On one helix of this target, an aspartate stands next to two alanines. An acid invites a positive charge, and side chains as small as alanine leave room for a greasy one, so a binder can try to satisfy both at once. The target is a putative type I site-specific deoxyribonuclease of the HsdR family from Bacillaceae, and the sequence shown may be one domain of it. HsdR subunits carry out DNA cleavage in type I restriction systems.

Target sequence: MIPNRLQYPFYQLFQQLLPDEEHKDAIDALTHLVTDIIAEESLAIDWVNKEDVKREMRKKIKKQLRASIIPKDQLESVTQQIMSLAMVHYKR

The binder was an antibody Fv, with a heavy and a light variable domain. Numbering runs sequentially along each chain shown.

Starting binder: VH: QVQLVQSGAEVKKPGASVKVSCKASGYTSTRYIIHWVRQAPGQGLEWMGEIRAYNGDTNYNEKFKSRVTMTRDTSTSTVYMELSSLRSEDTAVYYCARFLGGIGHDLWGQGTTVTVSS VL: DIQMTQSPSSLSASVGDRVTITCRASQGIDFFLAWYQQKPGKAPKLLIYSNDRLQTGVPSRFSGSGSGTDFTFTISSLQPEDIATYYCQQRYDYPLTFGQGTKLEIK

A model of the two together, with the target as the first chain:
């Protein structure tokens, strides 16, 4: 994929986690996965200050990552990094 | 070019076991999840379970959990699905498919026909 | 388990017709729904993922819409090569489940 401006930080995160060229398709899939969830959940006005919205976003992201190739022992830390990027780049 | 190539057709008697192989070519496959889906003649698609080639972790549909075992051989980029205590209703085409989280089953093997008859 | 119910089970249409197939989930699945095409004797082929995203290489006459529990698959102008059985499939929760299929034939 060619990531757009909002996708690029997440694309970079997954490149760092999965550095081998053979993971290109997985990186693309994970980028679409998290940015689609974030785009939908961040539609709420001022969502970065709403704990129920952040909790639901985190829950959906982690549930989907658990079904992905992300190692189980990295799920919590990767989810937190994704949430931090979302609060910076998808602020409304 | 990435492909999933499955082992050939099998004819089995009730009570036997079958072990179907699924070899990934064009990549190592250790970092992907392989799903197994079956289709009885004239019927729809039924998800049997998944195996993570990276660490061997499995998740089975409860319907098959007592009879199915999925394994992998990382040195040959091959996963296996074994179904035991076969019955006539297990007659089906068995597919392996790559599952990409966020997308789905974007790459399928050619299918393996298993016929269970006396 | 999340049940996926397709409608209709079969249909006949003419080349050039607009074809619509529906899929209903027994509980909310957000946008985690895919559509697969299966031609006789072949493995399924992914057409649409995440409700409305077109898989690479799939013609633009195929589309998906909906959300939550009610989803629609559309072929805008039916072509002869679109004769197949179509399946919806949810990836919201385990076990993954497919609809029962819709067989599409040419009149």
């Amino acid at each position: 994929m060619i990531p757009n401006r909002l996708q690029y930080p997440f694309y970079q995160l997954f490149q760092q986690l999965l550095p081998d060229e053979e993971h290109k398709d997985a990186i693309d899939a994970l980028t679409h996965l998290v940015t689609d969830i974030i785009a939908e959940e961040s539609l709420a006005i001022d969502w970065v200050n709403k704990e129920d919205v952040k909790r639901e976003m985190r829950k959906k992201i982690k549930k989907q990552l658990r079904a992905s190739i992300i190692p189980k022992d990295q799920l919590e830390s990767v989810t937190q990094q994704i949430m931090s990027l979302a609060m910076v780049h998808y602020k409304r | 070019q990435v492909q999933l190539v499955q082992s050939g057709a099998e004819v089995k008697k009730p009570g036997a076991s079958v072990k179907v192989s699924c070899k990934a070519s064009g990549y190592t496959s250790t970092r992907y999840i392989i799903h197994w889906v079956r289709q009885a003649p004239g019927q729809g698609l039924e998800w049997m379970g998944e195996i993570r080639a990276y660490n061997g972790d499995t998740n089975y549909n409860e319907k098959f959990k007592s009879r199915v075992t999925m394994t992998r051989d990382t040195s040959t980029s091959t996963v296996y699905m074994e179904l035991s205590s076969l019955r006539s209703e297990d007659t089906a085409v068995y597919y392996c498919a790559r599952f990409l989280g966020g997308i789905g089953h974007d790459l399928w093997g050619q299918g393996t026909t298993v016929t269970v008859s006396s | 388990d999340i049940q996926m119910t397709q409608s209709p089970s079969s249909l006949s249409a003419s080349v050039g017709d607009r074809v619509t197939i529906t899929c209903r989930a027994s509980q909310g699945i957000d946008f985690f729904l895919a559509w697969y095409q299966q031609k006789p004797g072949k493995a399924p082929k992914l057409l649409i993922y995440s409700n409305d995203r077109l898989q690479t290489g799939v013609p633009s006459r195929f589309s998906g819409s909906g959300s939550g529990t009610d989803f629609t698959f559309t072929i805008s102008s039916l072509q002869p090569e679109d004769i197949a059985t179509y399946y919806c499939q949810q990836r919201y929760d385990y076990p993954l489940t497919f609809g029962q299929g819709t067989k599409l034939e040419i009149k």

The structures described here, and the effects on binding, were all computed at the interface; none was measured.

The aspartate is target D25, beside A26 and A29. In the starting model, heavy R98 formed a salt bridge with D25, while heavy L100 and I103 packed nearby. Heavy T28 and Y32 reached target E22, heavy I33 covered S68 and I69, and heavy D57 paired with K72. The light chain lay along the neighboring helices: D30 paired with K60, R53 with D36 and D93 with K63, while F31 and F32 packed around I37.

### Design 1: heavy Y32R + light D30E + light F32R

This design made three substitutions in the first CDR loops. Heavy Y32 used its side chain to hydrogen-bond to the backbone of target E22. Light D30 held a salt bridge with K60, and light F32 packed on I37 and Q64.

Per the model, binding after Y32R + D30E + F32R, relative to the best design so far, moved sharply downward. The starting binder was kept.

The predicted interface was too uncertain to read new contacts. One plausible problem was light F32R, which put a charge where an aromatic ring had covered greasy I37, but the three substitutions were not separated.

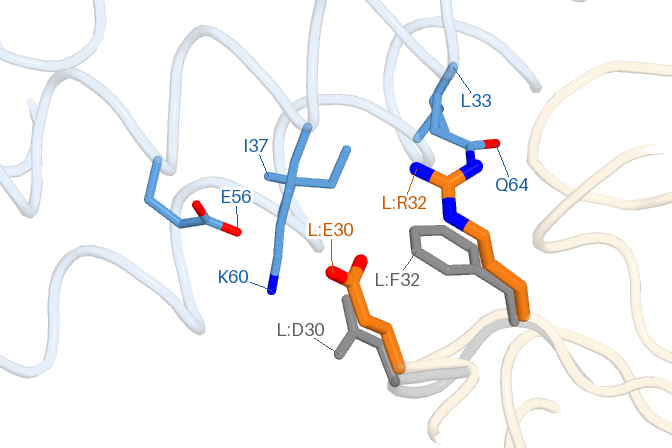
Light F32R and D30E laid onto the earlier design's pose, with the old side chains gray, the new ones orange and target residues L33, I37, E56, K60 and Q64 blue. Throughout, dashed lines are the polar contacts of just the one model drawn; a bond that most other predictions lack is treated as absent in the text.

### Design 2: light R91L

Light R91 sits in CDR-L3, where its side chain hydrogen-bonded to target Q64. The substitution exchanged a long, charged side chain for a shorter, greasy one.

The R91L variant of this binder was predicted to bind the target more tightly than the best design so far. R91L was carried forward.

L91 made only slight contact with Q64. Elsewhere, the backbones of heavy T28 and light Y92 gained hydrogen bonds to E22 and K63, although heavy D106 now lay near D25, an acid close to an acid. Removing a positive charge from a region that already holds target lysines may have eased repulsion.

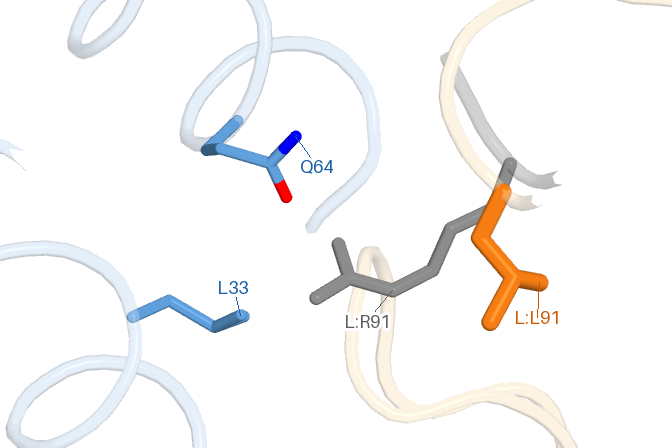
Light R91L, with target residues L33 and Q64.

### Design 3: heavy N55L + heavy F99M + light Y49I

Heavy N55, in CDR-H2, had no steady contact with the target. Heavy F99, in CDR-H3, lightly touched A67, and light Y49, a framework residue, lightly touched H32.

The change was N55L + F99M + Y49I, and the predicted verdict was strongly destabilizing for binding. None of the three was kept.

No dependable new contacts could be read from the model. Two aromatic rings were lost at once, which may have weakened the packing, but the design cannot say which substitution mattered most.

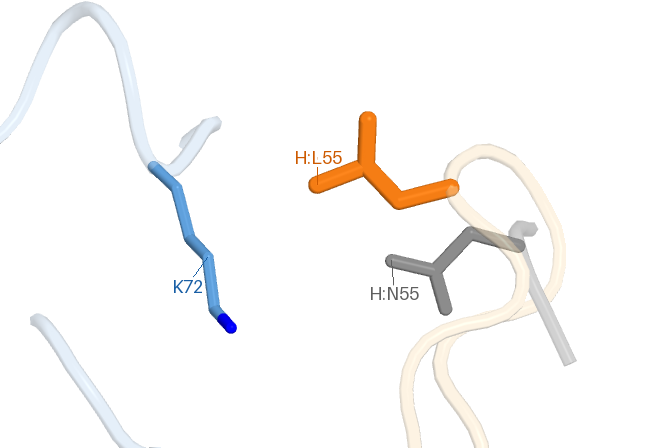
Heavy N55L, with target residue K72.

### Design 4: heavy R31K + heavy Y54E

Heavy R31, in CDR-H1, packed on target H23, I69 and P71, and its side chain hydrogen-bonded to the backbone of I69. Heavy Y54, in CDR-H2, had no steady contact.

Within the binding region of the binder, R31K + Y54E was predicted to favor binding to the target. Both substitutions joined the best design so far.

K31 still packed on H23 and I69 but lost P71 and the hydrogen bond, while E54 only grazed I69. These contacts do not explain the gain, and neither substitution can be credited alone.

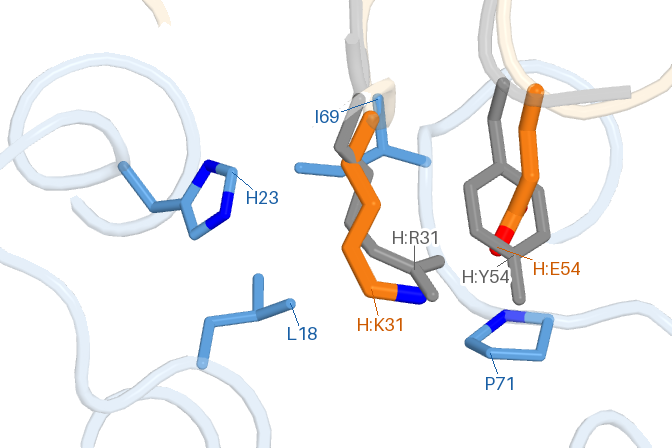
Heavy R31K and Y54E, with target residues L18, H23, I69 and P71.

### Design 5: heavy Y27F + light Y94G

Heavy Y27, at the start of CDR-H1, packed on target E22. Light Y94, in CDR-L3, made slight contact with A67.

For Y27F + Y94G, predicted binding to the target was much lower. The design from the previous round remained the best.

F27 kept only a light touch on E22, and G94 had no steady contact. Light D93 gained a salt bridge with K63, but heavy K31 lost its packing on I69, and heavy R98 and L100 lost theirs on D25. Phenylalanine keeps tyrosine's ring but not its polar hydroxyl, which may suit it less to a charged neighbor. The loss of Y94's side chain could also have contributed.

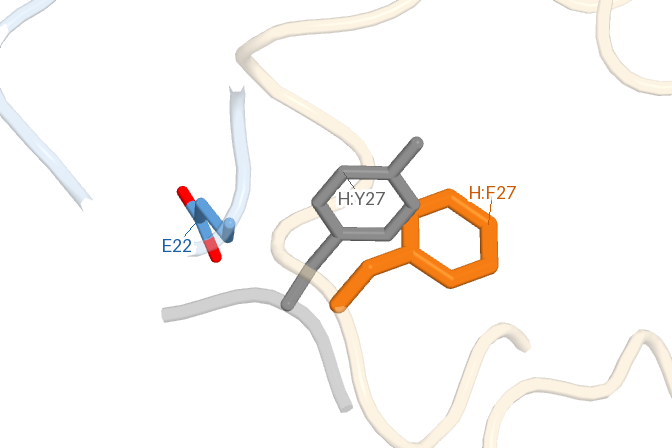
Heavy Y27F, with target residue E22.

### Design 6: heavy K31S + light L33V + light L91R

Heavy K31 packed on target H23 and I69. Light L33, in CDR-L1, and light L91 had no steady target contacts. The last substitution restored the arginine of the starting binder.

It was the K31S + L33V + L91R variant whose binding was assessed here, and that binding was predicted to be weaker than that of the best design so far. All three substitutions were dropped.

S31 only brushed H23 and I69, and V33 still had no steady contact. R91 recovered its hydrogen bond to Q64, and light D93 packed on K63 and formed a salt bridge with it. Against this, heavy R98 lost packing on D25, L100 lost A29, and the G102 backbone lost a hydrogen bond to Q64. Serine is much shorter than lysine, which probably explains the thinner contact at position 31, though not necessarily the whole decline.

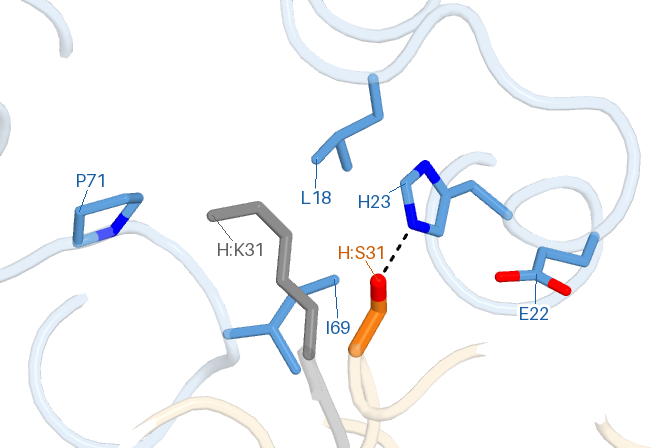
Heavy K31S, with target residues L18, E22, H23, I69 and P71.

### Design 7: heavy I33V

Heavy I33, in CDR-H1, packed on target S68 and I69. Valine is also greasy but slightly smaller.

Per the model, binding after I33V, relative to the best design so far, moved sharply downward. Isoleucine was retained.

V33 made only slight contact with S68 and I69. Heavy Y32 began packing on I69, but Y27 lost its packing on E22, and S29 lost both its backbone and side-chain hydrogen bonds to E22. As the only substitution, I33V isolates the effect: the missing bulk probably left the contact with S68 and I69 underfilled.

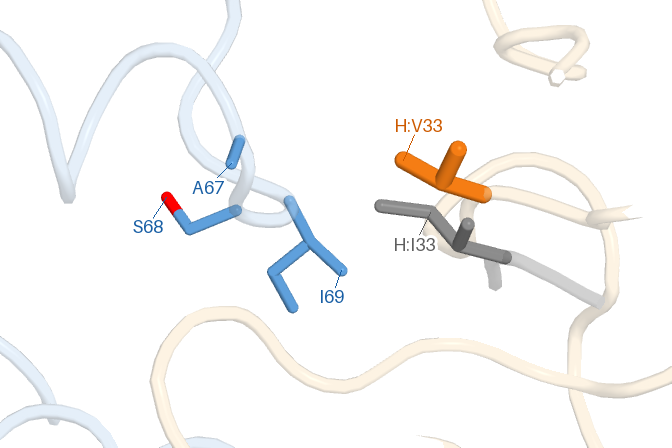
Heavy I33V, with target residues A67, S68 and I69.

### Design 8: heavy Y27K

This substitution returned to heavy Y27 and its packing on target E22, replacing the aromatic ring with a flexible, positively charged chain.

The Y27K variant of this binder was predicted to bind the target far less tightly than the best design so far. Tyrosine stayed in place.

K27 only skimmed E22 despite its opposite charge. Light R53 gained packing and a hydrogen bond to H32, while heavy K31 lost packing on I69, R98 on D25 and L100 on A29. With no other substitution present, the likely lesson is that charge did not make up for the lost aromatic ring.

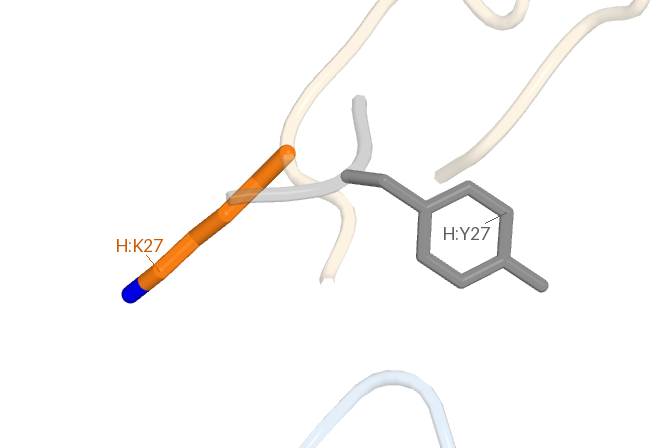
Heavy Y27K, with the old binder laid onto the new pose and no target residue close enough to be drawn.

### Design 9: heavy S29N + light Y92E

Heavy S29, in CDR-H1, hydrogen-bonded to target E22 through both its backbone and its side chain. Light Y92, in CDR-L3, made a backbone hydrogen bond to K63.

The change was S29N + Y92E, and the predicted verdict was destabilizing for binding. Neither was carried forward.

N29 had no steady contact. E92 kept the backbone hydrogen bond and added a salt bridge with K63, as expected for opposite charges, while heavy L100 lost packing on D25 and A26. Asparagine is larger than serine and may have fitted less well near E22, although the paired substitution leaves this unproven.

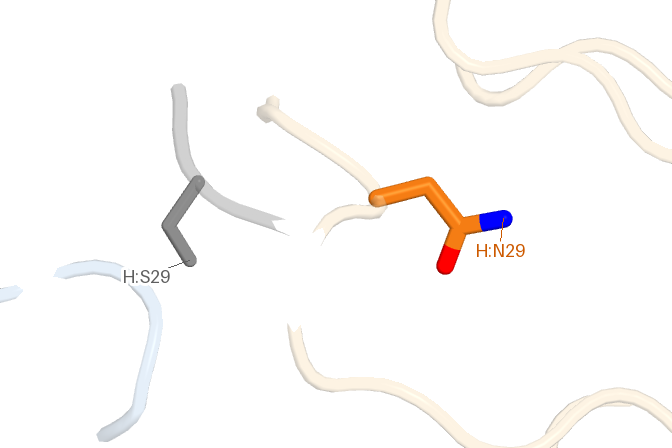
Heavy S29N, with the old binder laid onto the new pose and no target residue close enough to be drawn.

### Design 10: heavy S29R + heavy L100I + light Y92H

Heavy S29 again began with its two hydrogen bonds to target E22. Heavy L100, in CDR-H3, packed on D25, A26 and A29, and light Y92 made its backbone hydrogen bond to K63.

Within the binding region of the binder, S29R + L100I + Y92H was predicted to strongly disfavor binding to the target. The best design so far was unchanged.

The model gave no reliable placement for the new side chains. Arginine is far bulkier than serine and may have been hard to accommodate, but the other two substitutions could also have contributed.

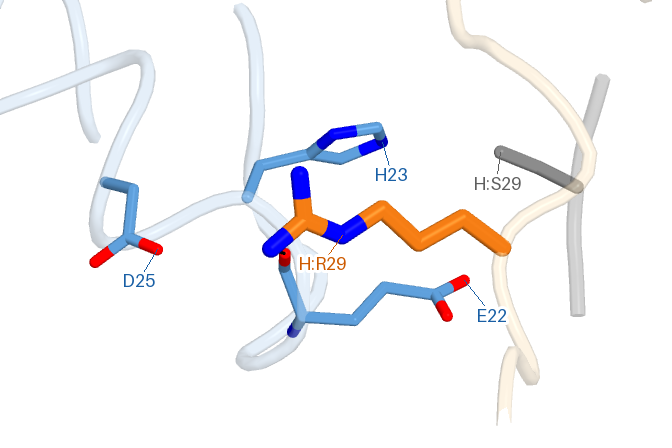
Heavy S29R, with target residues E22, H23 and D25.

### Design 11: heavy R52K + heavy G101A + light Y92N

Heavy R52, in CDR-H2, used its side chain to hydrogen-bond to the backbones of target R66 and S68. Heavy G101, in CDR-H3, lightly touched L33, Q64 and A67. Light Y92 held K63 through its backbone.

For R52K + G101A + Y92N, predicted binding to the target was higher. All three substitutions were carried forward.

K52 kept the hydrogen bond to R66 but not the one to S68. A101 packed on S68, and N92 preserved the backbone bond to K63. Light F31 gained packing on E40 and R53 on H32, though light D30 now lay near E40, another acid. Heavy R98 lost packing on D25, I103 lost L33, and the G102 backbone lost its bond to Q64. Alanine's small side chain may have added useful contact where glycine had none, but the gain belongs to the trio.

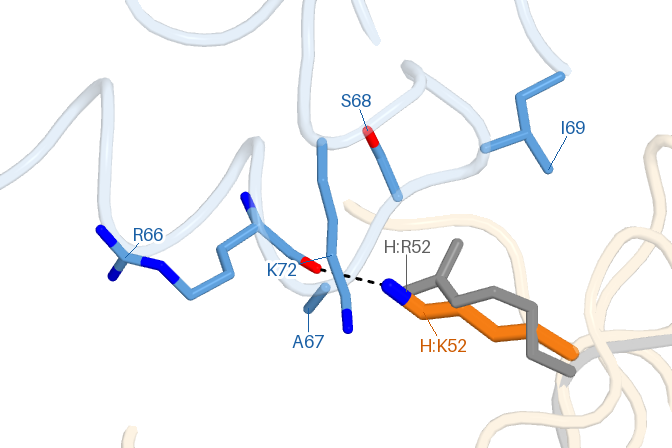
Heavy R52K, with target residues R66, A67, S68, I69 and K72.

### Design 12: heavy T28P + light R53Y

Heavy T28, in CDR-H1, made backbone and side-chain hydrogen bonds to target E22. Light R53, in CDR-L2, packed on H32, hydrogen-bonded to it and formed a salt bridge with D36.

It was the T28P + R53Y variant whose binding was assessed here, and that binding was predicted to be far weaker than that of the best design so far. T28 and R53 were kept.

P28 packed on E22 without the hydrogen bonds. Y53 packed on H32 and D36 and hydrogen-bonded to D36. Heavy K52's side chain gained a bond to the backbone of S68, but F99 lost packing on A67 and L100 on A26. Tyrosine lacks arginine's positive charge, so it could not replace the salt bridge with D36; how much each substitution cost is unknown.

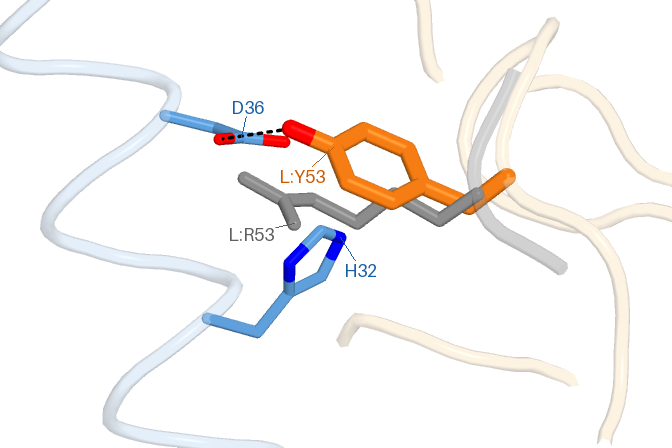
Light R53Y, with target residues H32 and D36.

### Design 13: heavy K31M + heavy F99S

Heavy K31 packed on target H23, and heavy F99 packed on A67. One substitution removed a charge, the other an aromatic ring.

Per the model, binding after K31M + F99S, relative to the best design so far, moved sharply downward. Neither substitution was adopted.

M31 still packed on H23, but S99 had no steady contact. K52's side chain gained a hydrogen bond to the backbone of S68, while heavy Y27 lost packing on E22 and S29 lost both hydrogen bonds there. Small, polar serine probably could not replace phenylalanine's packing on A67, though the pair does not isolate that effect.

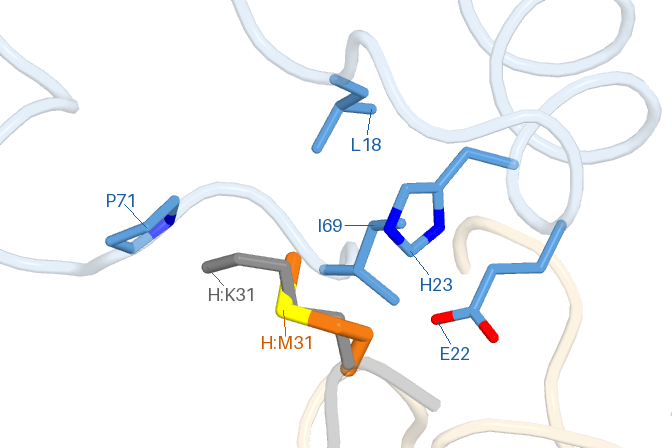
Heavy K31M, with target residues L18, E22, H23, I69 and P71.

### Design 14: heavy R98K + light L91F

Heavy R98, in CDR-H3, held the salt bridge with target D25. Light L91 made slight contact with Q64.

The R98K + L91F variant of this binder was predicted to bind the target less tightly than the best design so far. Both positions kept their previous residues.

K98 made only slight contact with D25, F91 still barely met Q64, and heavy F99 lost packing on A67. Lysine has arginine's charge but a shorter reach, which may explain the weaker contact with D25. The contribution of L91F remains open.

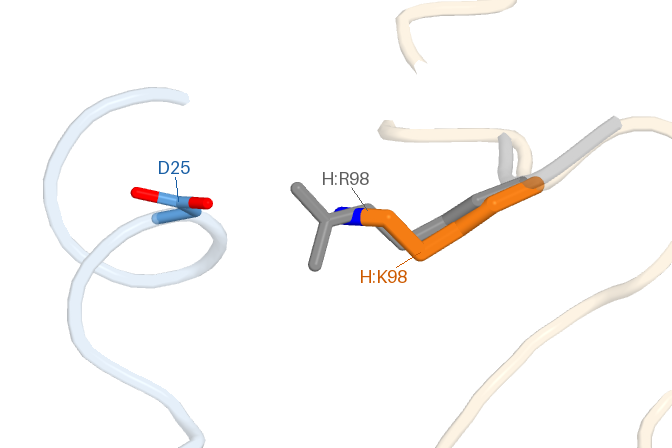
Heavy R98K, with target residue D25.

### Design 15: light F32H

Light F32, in CDR-L1, packed on target L33, I37 and Q64. Histidine is smaller and more polar, but still aromatic.

The change was F32H, and the predicted verdict was neutral for binding. With no clear gain, phenylalanine was retained.

The new histidine packed on I37 and Q64 but not L33. Light N92 gained a hydrogen bond to K63, while light F31 lost packing on E40. Keeping an aromatic ring probably preserved enough of the original contact.

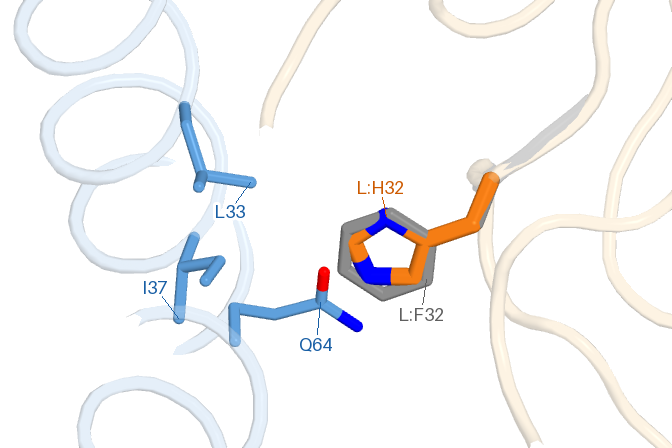
Light F32H, with target residues L33, I37 and Q64.

### Design 16: heavy N55S

Heavy N55, in CDR-H2, made slight contact with target K72. Serine is smaller but also polar.

Within the binding region of the binder, N55S was predicted to have a neutral influence on binding to the target. The best design so far kept N55.

S55 had no steady contact. The original contact was so slight that losing it probably cost little.

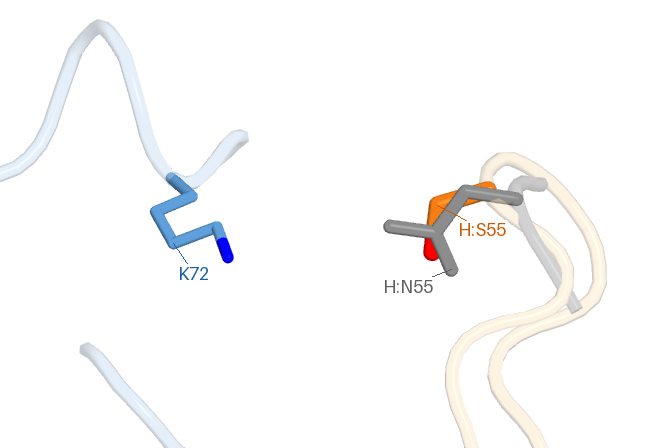
Heavy N55S, with target residue K72.

### Design 17: heavy Y32Q

Heavy Y32, in CDR-H1, made slight contact with target I69. Glutamine replaced its ring with a flexible polar side chain.

For Y32Q, predicted binding to the target was steady. The substitution was not carried forward.

Q32's side chain hydrogen-bonded to the backbone of E22. Heavy K31 formed a salt bridge with D20 and packed on E22 but left H23, and K52's side chain gained a bond to the backbone of S68. Meanwhile, S29 lost both hydrogen bonds to E22. These gains and losses may have offset each other.

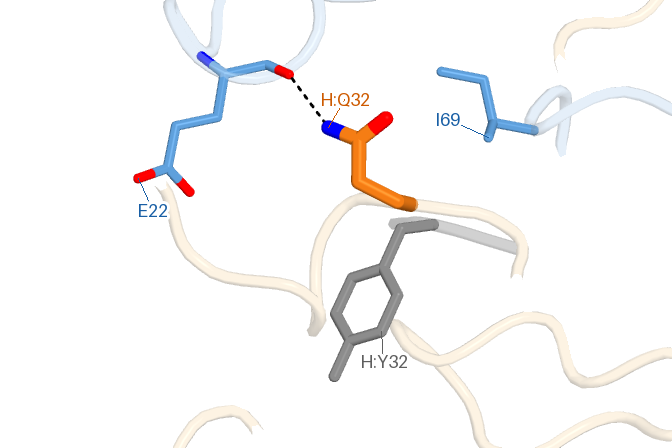
Heavy Y32Q, with target residues E22 and I69.

### The best design overall

The best design was the one reached with R52K + G101A + Y92N. Relative to the starting binder, it carried heavy R31K, R52K, Y54E and G101A, and light R91L and Y92N. Its predicted binding was far better than the start.

Final binder: VH: QVQLVQSGAEVKKPGASVKVSCKASGYTSTKYIIHWVRQAPGQGLEWMGEIKAENGDTNYNEKFKSRVTMTRDTSTSTVYMELSSLRSEDTAVYYCARFLAGIGHDLWGQGTTVTVSS VL: DIQMTQSPSSLSASVGDRVTITCRASQGIDFFLAWYQQKPGKAPKLLIYSNDRLQTGVPSRFSGSGSGTDFTFTISSLQPEDIATYYCQQLNDYPLTFGQGTKLEIK

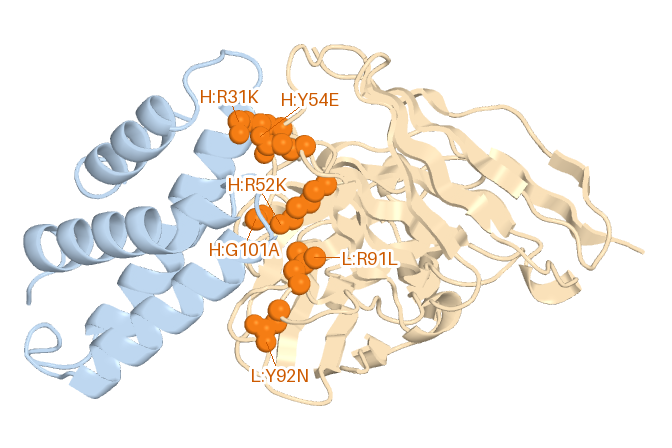
The whole final complex, with the target pale blue, the binder pale orange and the side chains that differ from the start shown as orange spheres.

### What this target wants from a binder

The predictions favor a heavy chain that surrounds target E22 with Y27, T28 and S29. Y27K alone was costly, and Y27F also failed alongside another substitution, so tyrosine is the safest choice there. Replacements at T28 and S29 were tested only in combinations, but keeping their small, polar side chains is prudent.

Heavy I33 should stay isoleucine against S68 and I69; even valine was predicted to be much worse. Near D25, the model favors arginine at heavy 98, with greasy L100 beside the alanines. Heavy F99 suits A67, and both designs that replaced it fared far worse, though always with other substitutions.

On the light chain, F32 calls for an aromatic side chain near I37. Histidine was tolerated, while arginine appeared only in a failed trio. Opposite charges suit D30 with K60, R53 with D36, and D93 with K63. At position 91, leucine was favored over arginine when tested alone.

Some positions are more forgiving: heavy N55S and Y32Q were neutral, which does not extend to the leucine or arginine tried there in failed trios. The main things to avoid are trimming I33, giving up the ring of Y27, and assuming that a matching charge can replace a well-fitted side chain.